Nanobody recognition of an SH2 domain-containing protein

The target, an SH2 domain-containing protein from Osteoglossocephalai (possibly a single domain of it): MAQQEEPLYDFPEPTQPPGQRFQGHHRGRGSLKSISILDRLLLTGPVWFQLSINPATALHILQREPPGTFLVRKSRTSQRNVLCVRLADDSVPSFVQQFGIREEQSTLSLETSTISFPDLPRLVSFYCISRDVLPFPLELPEAIAKATSHKELESISHMGIGG

The starting nanobody, numbered sequentially like the target: QWQLVESGGGLVQAGGSLRLSCTASGFISGLNRIGWYRQTAGNEREWVALIYSGGSTAYADSVKGRFTISRDNAKNTVYLQMNSLKPEDTAVYYCTARLFVGGGYVEVYWGQGTPVTVSS

Here is the predicted structure of the unmutated complex.
């Protein structure tokens, strides 16, 4: 695994510079127009949770995407879910790394992590804002990240396997 | 609400250079990432180059070694220097940014696009 300087943007967003304000952006989290990362994932499962694709297909999909793009597939050999992530390391021909997902006693974790989650959307949502054992934070697919309504997200999910 | 305005597109001969600019209405130092996508007729938008809040950059394979992304935080501007241009670089180039808003939220912004034509 090649080492390189990783982006550090997975922390709580930086505060705006002192002495400046964005007019109309005095609302905190929970704006009526905002949709959380978790809600986006809950509404678009068929897009990122691909039970039937094989490793070669996952590689082809993710190679075209920017760093942090991901999907979850099901391994037929281990019968576990596998998180597939497009890496930031441009020096390696294959830019995708796979992380097994361990399931024990109704909780999930990445096989190399001690952090547990009650379900897959919450696991993925956590890794969108934290690295823990990942070399790069997960990034929502562009269509999911840019959607402005629940209806738009549900529409994407309807088309998700072919989308 | 962020607004992104692209400029610098145009017509150029193969082998030539162009420099695209993207000026933001807010401080780009606060963005989680900002950069460029492009779209050719009949195709989906594809990423080209991104710069992240920590200064790290990433490039699509098709432009690596030929394009350079940079930023000037004081001018709230991101640049894409495009060298050794090829006809297949012909596209509408879009500036895009992501901002993580606390509590697990993300906002995505797009510019209107600046067309680039590379003639053979």
């Amino acid at each position: 695994m090649a080492q390189q300087e990783e982006p550090l943007y997975d922390f709580p967003e930086p505060t705006q510079p002192p002495g400046q304000r964005f007019q109309g952006h005095h609302r905190g989290r929970g704006s009526l127009k905002s949709i959380s990362i978790l809600d986006r994932l809950l509404l678009t499962g068929p897009v990122w949770f691909q039970l039937s694709i094989n490793p070669a297909t996952a590689l082809h999909i993710l190679q075209r995407e920017p760093p942090g793009t991901f999907l979850v597939r099901k391994s037929r050999t281990s019968q576990r879910n596998v998180l597939c992530v497009r890496l930031a390391d441009d020096s390696v021909p294959s830019f995708v790394q796979q992380f097994g997902i361990r399931e024990e006693q109704s909780t999930l974790s990445l096989e190399t992590s001690t952090i547990s989650f009650p379900d897959l959307p919450r696991l993925v949502s956590f890794y969108c804002i934290s690295r823990d054992v990942l070399p790069f934070p997960l990034e929502l697919p562009e269509a999911i990240a840019k959607a402005t309504s629940h209806k738009e997200l549900e529409s994407i999910s309807h088309m998700g396997i072919g989308g | 609400q962020w607004q992104l305005v692209e400029s610098g597109g145009g017509l150029v001969q193969a082998g030539g250079s162009l420099r695209l600019s993207c000026t933001a209405s807010g401080f780009i130092s606060g963005l989680n990432r900002i950069g460029w996508y492009r779209q050719t007729a009949g195709n989906e938008r594809e990423w080209v180059a991104l710069i992240y809040s920590g200064g790290s950059t990433a490039y699509a394979d098709s432009v690596k070694g030929r394009f350079t992304i940079s930023r000037d935080n004081a001018k709230n501007t991101v640049y894409l220097q495009m060298n050794s241009l090829k006809p297949e670089d012909t596209a509408v180039y879009y500036c895009t940014a992501r901002l993580f808003v606390g509590g697990g939220y993300v906002e995505v912004y797009w510019g209107q696009g600046t067309p680039v034509t590379v003639s053979s």

The site consisted largely of target loops. The binder's CDR3 lay along target S34 to I37, while binder R33 and R98 formed salt bridges with the acidic target pair E139 and E142. From the binder's framework, W47 rested on target E65, P66 and P67, and K64 paired with target D90.

All structures and binding effects described here were computed, not measured. Each variant was made from and compared with the current lead, initially the starting nanobody, and edits always refer to the binder.

The first variant was S53Y/G54R, in CDR2. Binder S53 had grazed target L8 and Y9, and G54 had no steady partner. Predicted binding was much weaker. No reliable pose emerged; two large side chains may have been hard to fit where small ones had been.

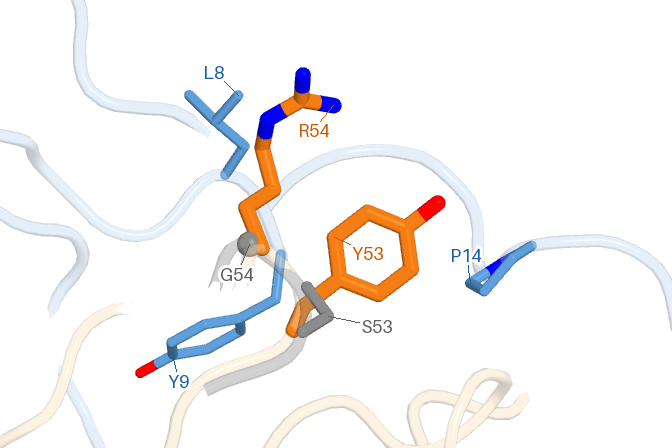
Binder edits S53Y/G54R, with old side chains in gray, new ones in orange, and target L8, Y9 and P14 in blue. The close-ups each come from a single predicted structure, whose polar contacts are dashed; the text follows the consensus of the predictions, so the two can differ.

N32F replaced a CDR1 asparagine that lay against target Y9. Computed binding went down sharply. The complex could not be modelled with confidence, but the loss suggested that a wholly nonpolar ring was a poor match for this position.

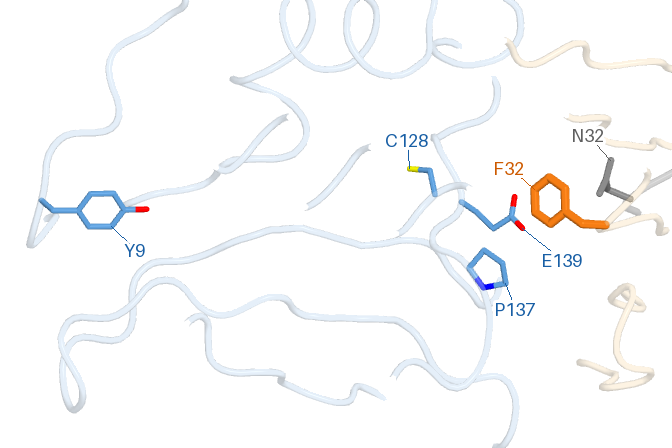
N32F with target Y9, C128, P137 and E139.

Y105L changed the CDR3 tyrosine that covered target S34, I35 and S36. It was predicted to be strongly deleterious. The leucine's placement was uncertain, though a branched aliphatic group probably could not cover this loop as a broad ring with a polar tip did.

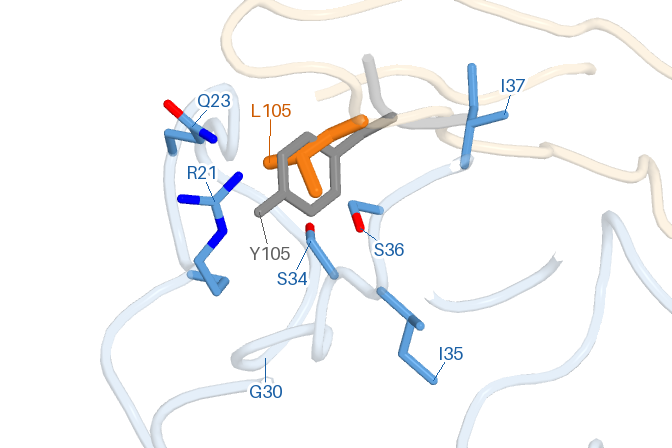
Y105L with target S34, I35, S36 and I37.

N32F/G102Q altered both the asparagine beside target Y9 and a CDR3 glycine that brushed target E13. Predicted binding was weaker. The loss was smaller than with N32F alone, but without a dependable pose the difference went unexplained.

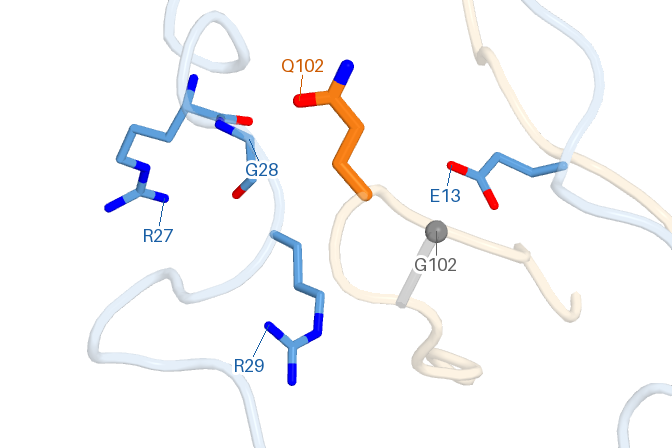
G102Q with target E13, R27, G28 and R29.

In Y52W/S56H/G102N, the old CDR2 tyrosine had rested on target Y9 and F136, the nearby serine had no stable contact, and the glycine had skimmed target E13. Computed binding went far down. The binder had no well-defined placement, and no single edit could be blamed.

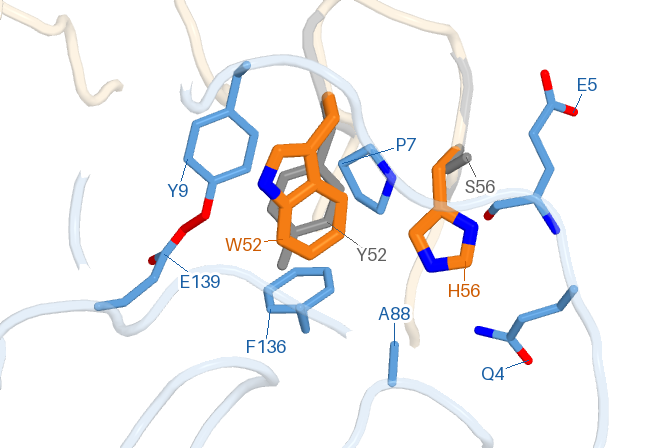
Y52W/S56H with target P7, Y9, F136 and E139.

Y52F removed only the hydroxyl from the ring that met target Y9 and F136. The edit was predicted to be deleterious. Its contacts could not be assigned, but the result hinted that binder position 52 needed a polar group as well as an aromatic surface.

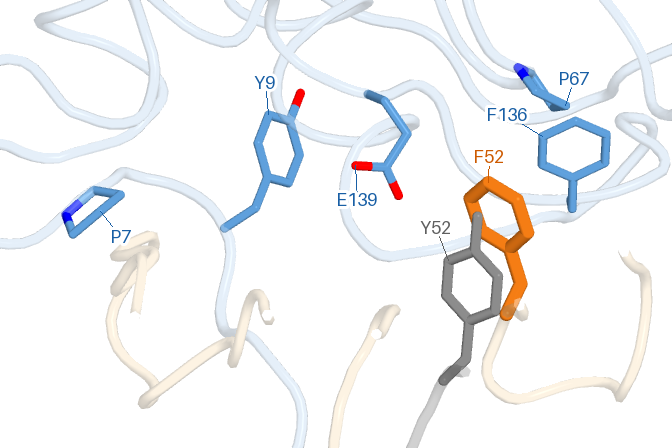
Y52F with target Y9, P67, F136 and E139.

Y52W/F100L changed that same tyrosine together with a CDR3 phenylalanine, which also leaned on target Y9. Predicted binding was much stronger, and this variant became the current lead. In a shifted pose, binder W52 lay on target P67 and hydrogen-bonded to target E139, while binder L100 met the helical target residue I129. Binder L50 gained contact with target P66, and binder N32 left target Y9.

An indole offers a flat face to proline and an NH donor to a carboxylate, which may explain its fit. Yet Y52W had also appeared in a variant that fared badly, so its value probably depended on the accompanying edits, and the credit belonged to the pair.

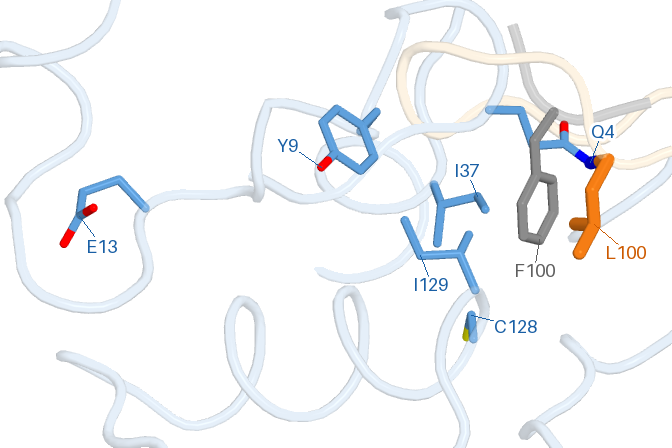
F100L with target Y9, I37, C128 and I129.

L50V/R98L shortened the CDR2 leucine on target P66 and replaced a CDR3 arginine that formed a salt bridge with target E142 and a hydrogen bond to the backbone of target L140. Computed binding went down steeply, leaving no credible pose. Removing a positive charge from the acidic patch was a plausible cause, although lost packing on the proline could have contributed.

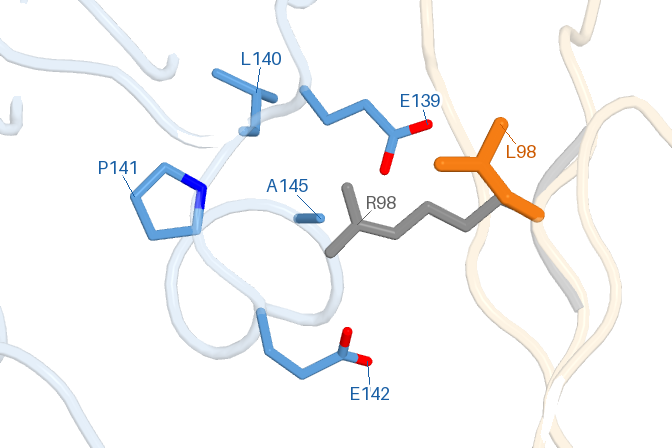
R98L with target E139, L140, P141 and E142.

L100N put an amide in place of the leucine touching target I129. It was predicted to be highly deleterious. The geometry was unresolved, but since the two side chains are similar in size, polarity beside a hydrophobic partner was the likely problem.

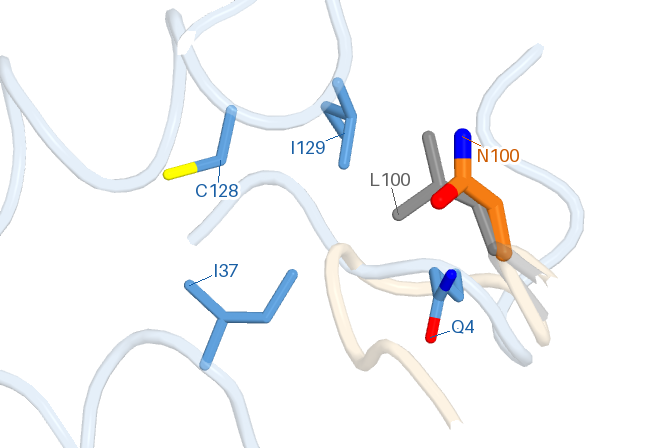
L100N with target I37, C128 and I129.

G104M added a side chain to the CDR3 glycine whose backbone hydrogen-bonded to that of target I37. Predicted binding became far weaker, with no settled pose. Glycine's small size and conformational freedom may have helped the two main chains approach each other.

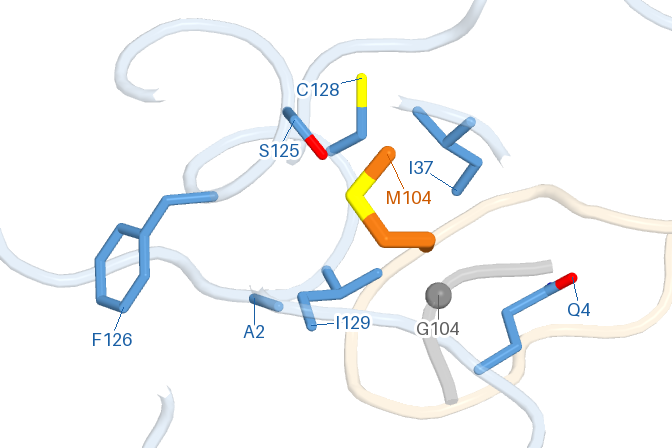
G104M with target I37, F126, C128 and I129.

V101R/G103S/G104D changed the same glycine and two CDR3 neighbours that had no persistent target contact. Computed binding went down. The pose shifted, with binder R101 hydrogen-bonding to target S34, S103 grazing target I129, and D104 keeping the backbone bond to target I37. That bond therefore did not strictly require glycine, and the contacts alone did not explain the loss.

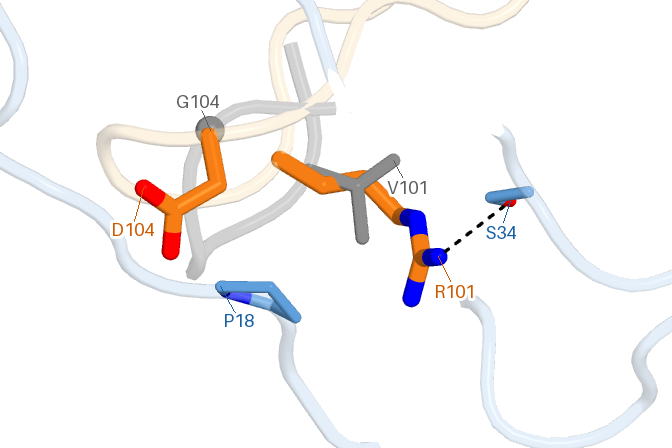
V101R/G104D with target P18 and S34.

L100F/G104T/Y105H altered the CDR3 residues that engaged, respectively, target I129, the backbone of target I37, and target S34 to S36. The combination was predicted to be strongly deleterious. No trustworthy structure separated the effects, though the result agreed with the earlier losses at binder positions 104 and 105.

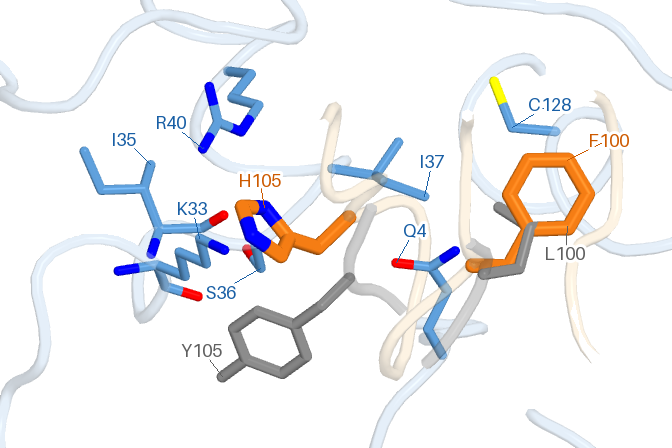
L100F/Y105H with target I35, S36, I37 and C128.

G104Q/V108R replaced the glycine paired with target I37 and a CDR3 valine lying against target A145 and K146. Predicted binding was much weaker, and the new contacts were uncertain. Losing the glycine may have been enough, although an arginine near the target's lysine could also have been repelled.

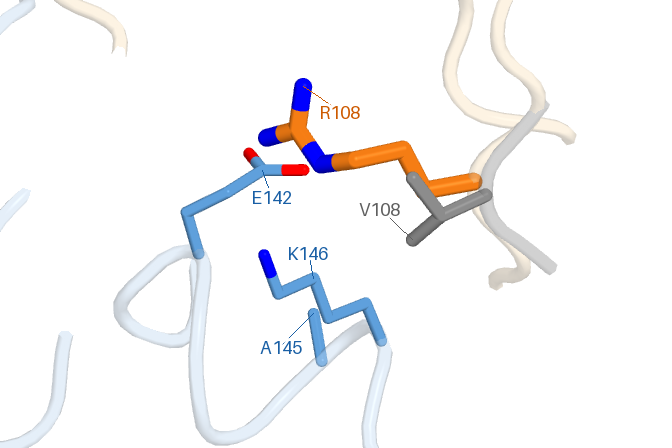
V108R with target E142, A145 and K146.

V106L lengthened a CDR3 side chain that touched target I37. Computed binding went up, and the edit was carried into the current lead. As the pose adjusted, binder L106 kept target I37 and also reached target L140 and A145, while binder V108 lost target K146. The extra carbon probably let leucine span a hydrophobic patch that valine had only partly covered.

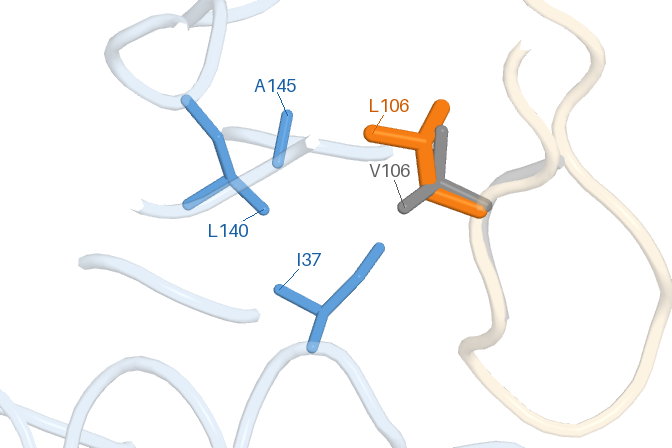
V106L with target I37, L140 and A145.

L100Q/L106Y exchanged both the leucine on target I129 and the leucine on target I37, L140 and A145. Predicted binding was far weaker. No pose could be assigned with confidence. Glutamine may have repeated the polar mismatch inferred for L100N, and tyrosine may have been too bulky for its patch.

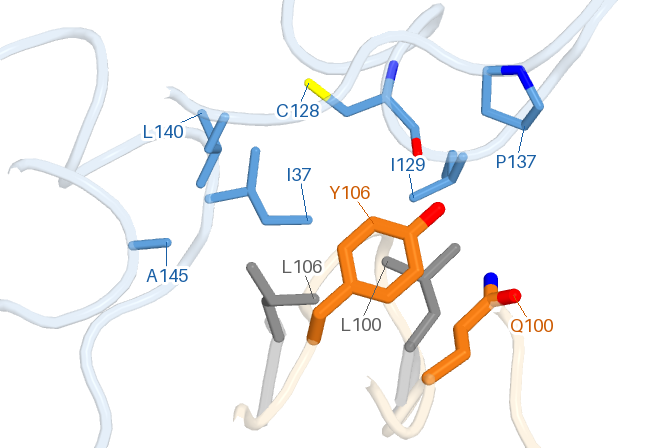
L100Q/L106Y with target I37, I129, L140 and A145.

F27T/S29Q/N32R changed three CDR1 residues, none of which steadily touched the target in the current lead. The set was predicted to be beneficial, and all three edits were kept. Binder R32 formed a salt bridge with target E139 and hydrogen bonds to the backbone of target C128 and L138, whereas binder T27 and Q29 found no steady partners. The pose moved again: binder W52 gained target F136, L100 lost target I129, and L106 lost target A145.

Arginine seemed the likeliest contributor, since its long side chain can bring charge to a carboxylate and donors to backbone carbonyls at once. However, N32R was not tried alone.

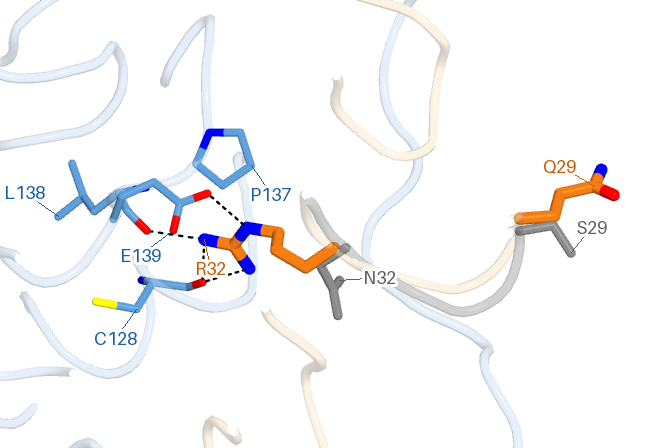
S29Q/N32R with target C128, P137, L138 and E139.

R32E reversed the charge of the residue that engaged target C128, L138 and E139. Computed binding went down greatly, and the current lead stayed as it was. Binder E32 only brushed target P137. In the altered pose, binder Y37 lost its hydrogen bond and packing with target E142, and new packing of binder R33 on target E139 and binder L100 on target I129 did not compensate. Glutamate was probably repelled by target E139, and its carboxylate could not donate hydrogen bonds to the backbone.

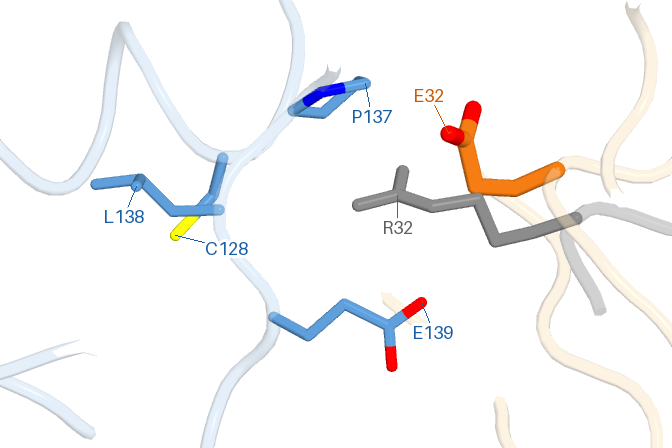
R32E with target C128, P137, L138 and E139.

The best design overall carried F27T/S29Q/N32R/Y52W/F100L/V106L. Its predicted binding was much stronger than that of the starting nanobody, and its interface was modelled with confidence.

Its sequence: QWQLVESGGGLVQAGGSLRLSCTASGTIQGLRRIGWYRQTAGNEREWVALIWSGGSTAYADSVKGRFTISRDNAKNTVYLQMNSLKPEDTAVYYCTARLLVGGGYLEVYWGQGTPVTVSS

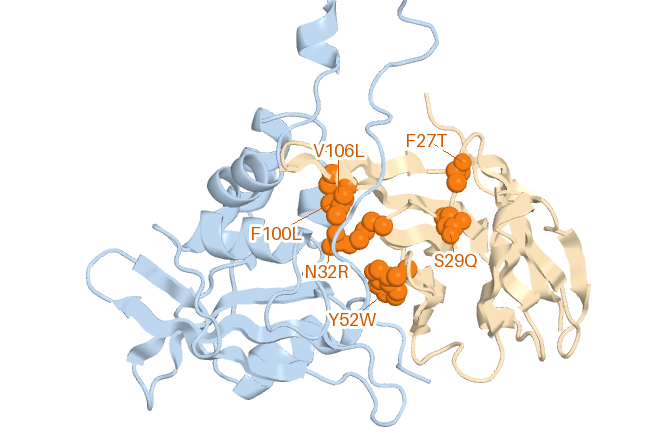
The whole final complex, with the target in pale blue, the binder in pale orange, and side chains that differ from the start as orange spheres.

The predictions favored a binder that met the target's acidic E139 and E142 with arginines at positions 32, 33 and 98, of which R32 and R98 also bonded to target backbone. Binder Y37 on target E142 and binder K64 on target D90 added polar contacts, though these two, like R33, were never varied. The target's P66 and P67 were covered by binder W47, L50, W52 and A58, and position 52 appeared to prefer an aromatic ring bearing a hydrogen-bond donor.

In the binder's CDR3, the favored residues were glycine at 104 against the backbone of target I37, tyrosine at 105 over target S34 to S36, leucine at 100 and 106, and valine at 108. On the evidence of single edits, the predictions argued against glutamate or phenylalanine at 32, phenylalanine at 52, a polar amide at 100, a bulky side chain at 104, and leucine in place of the ring at 105.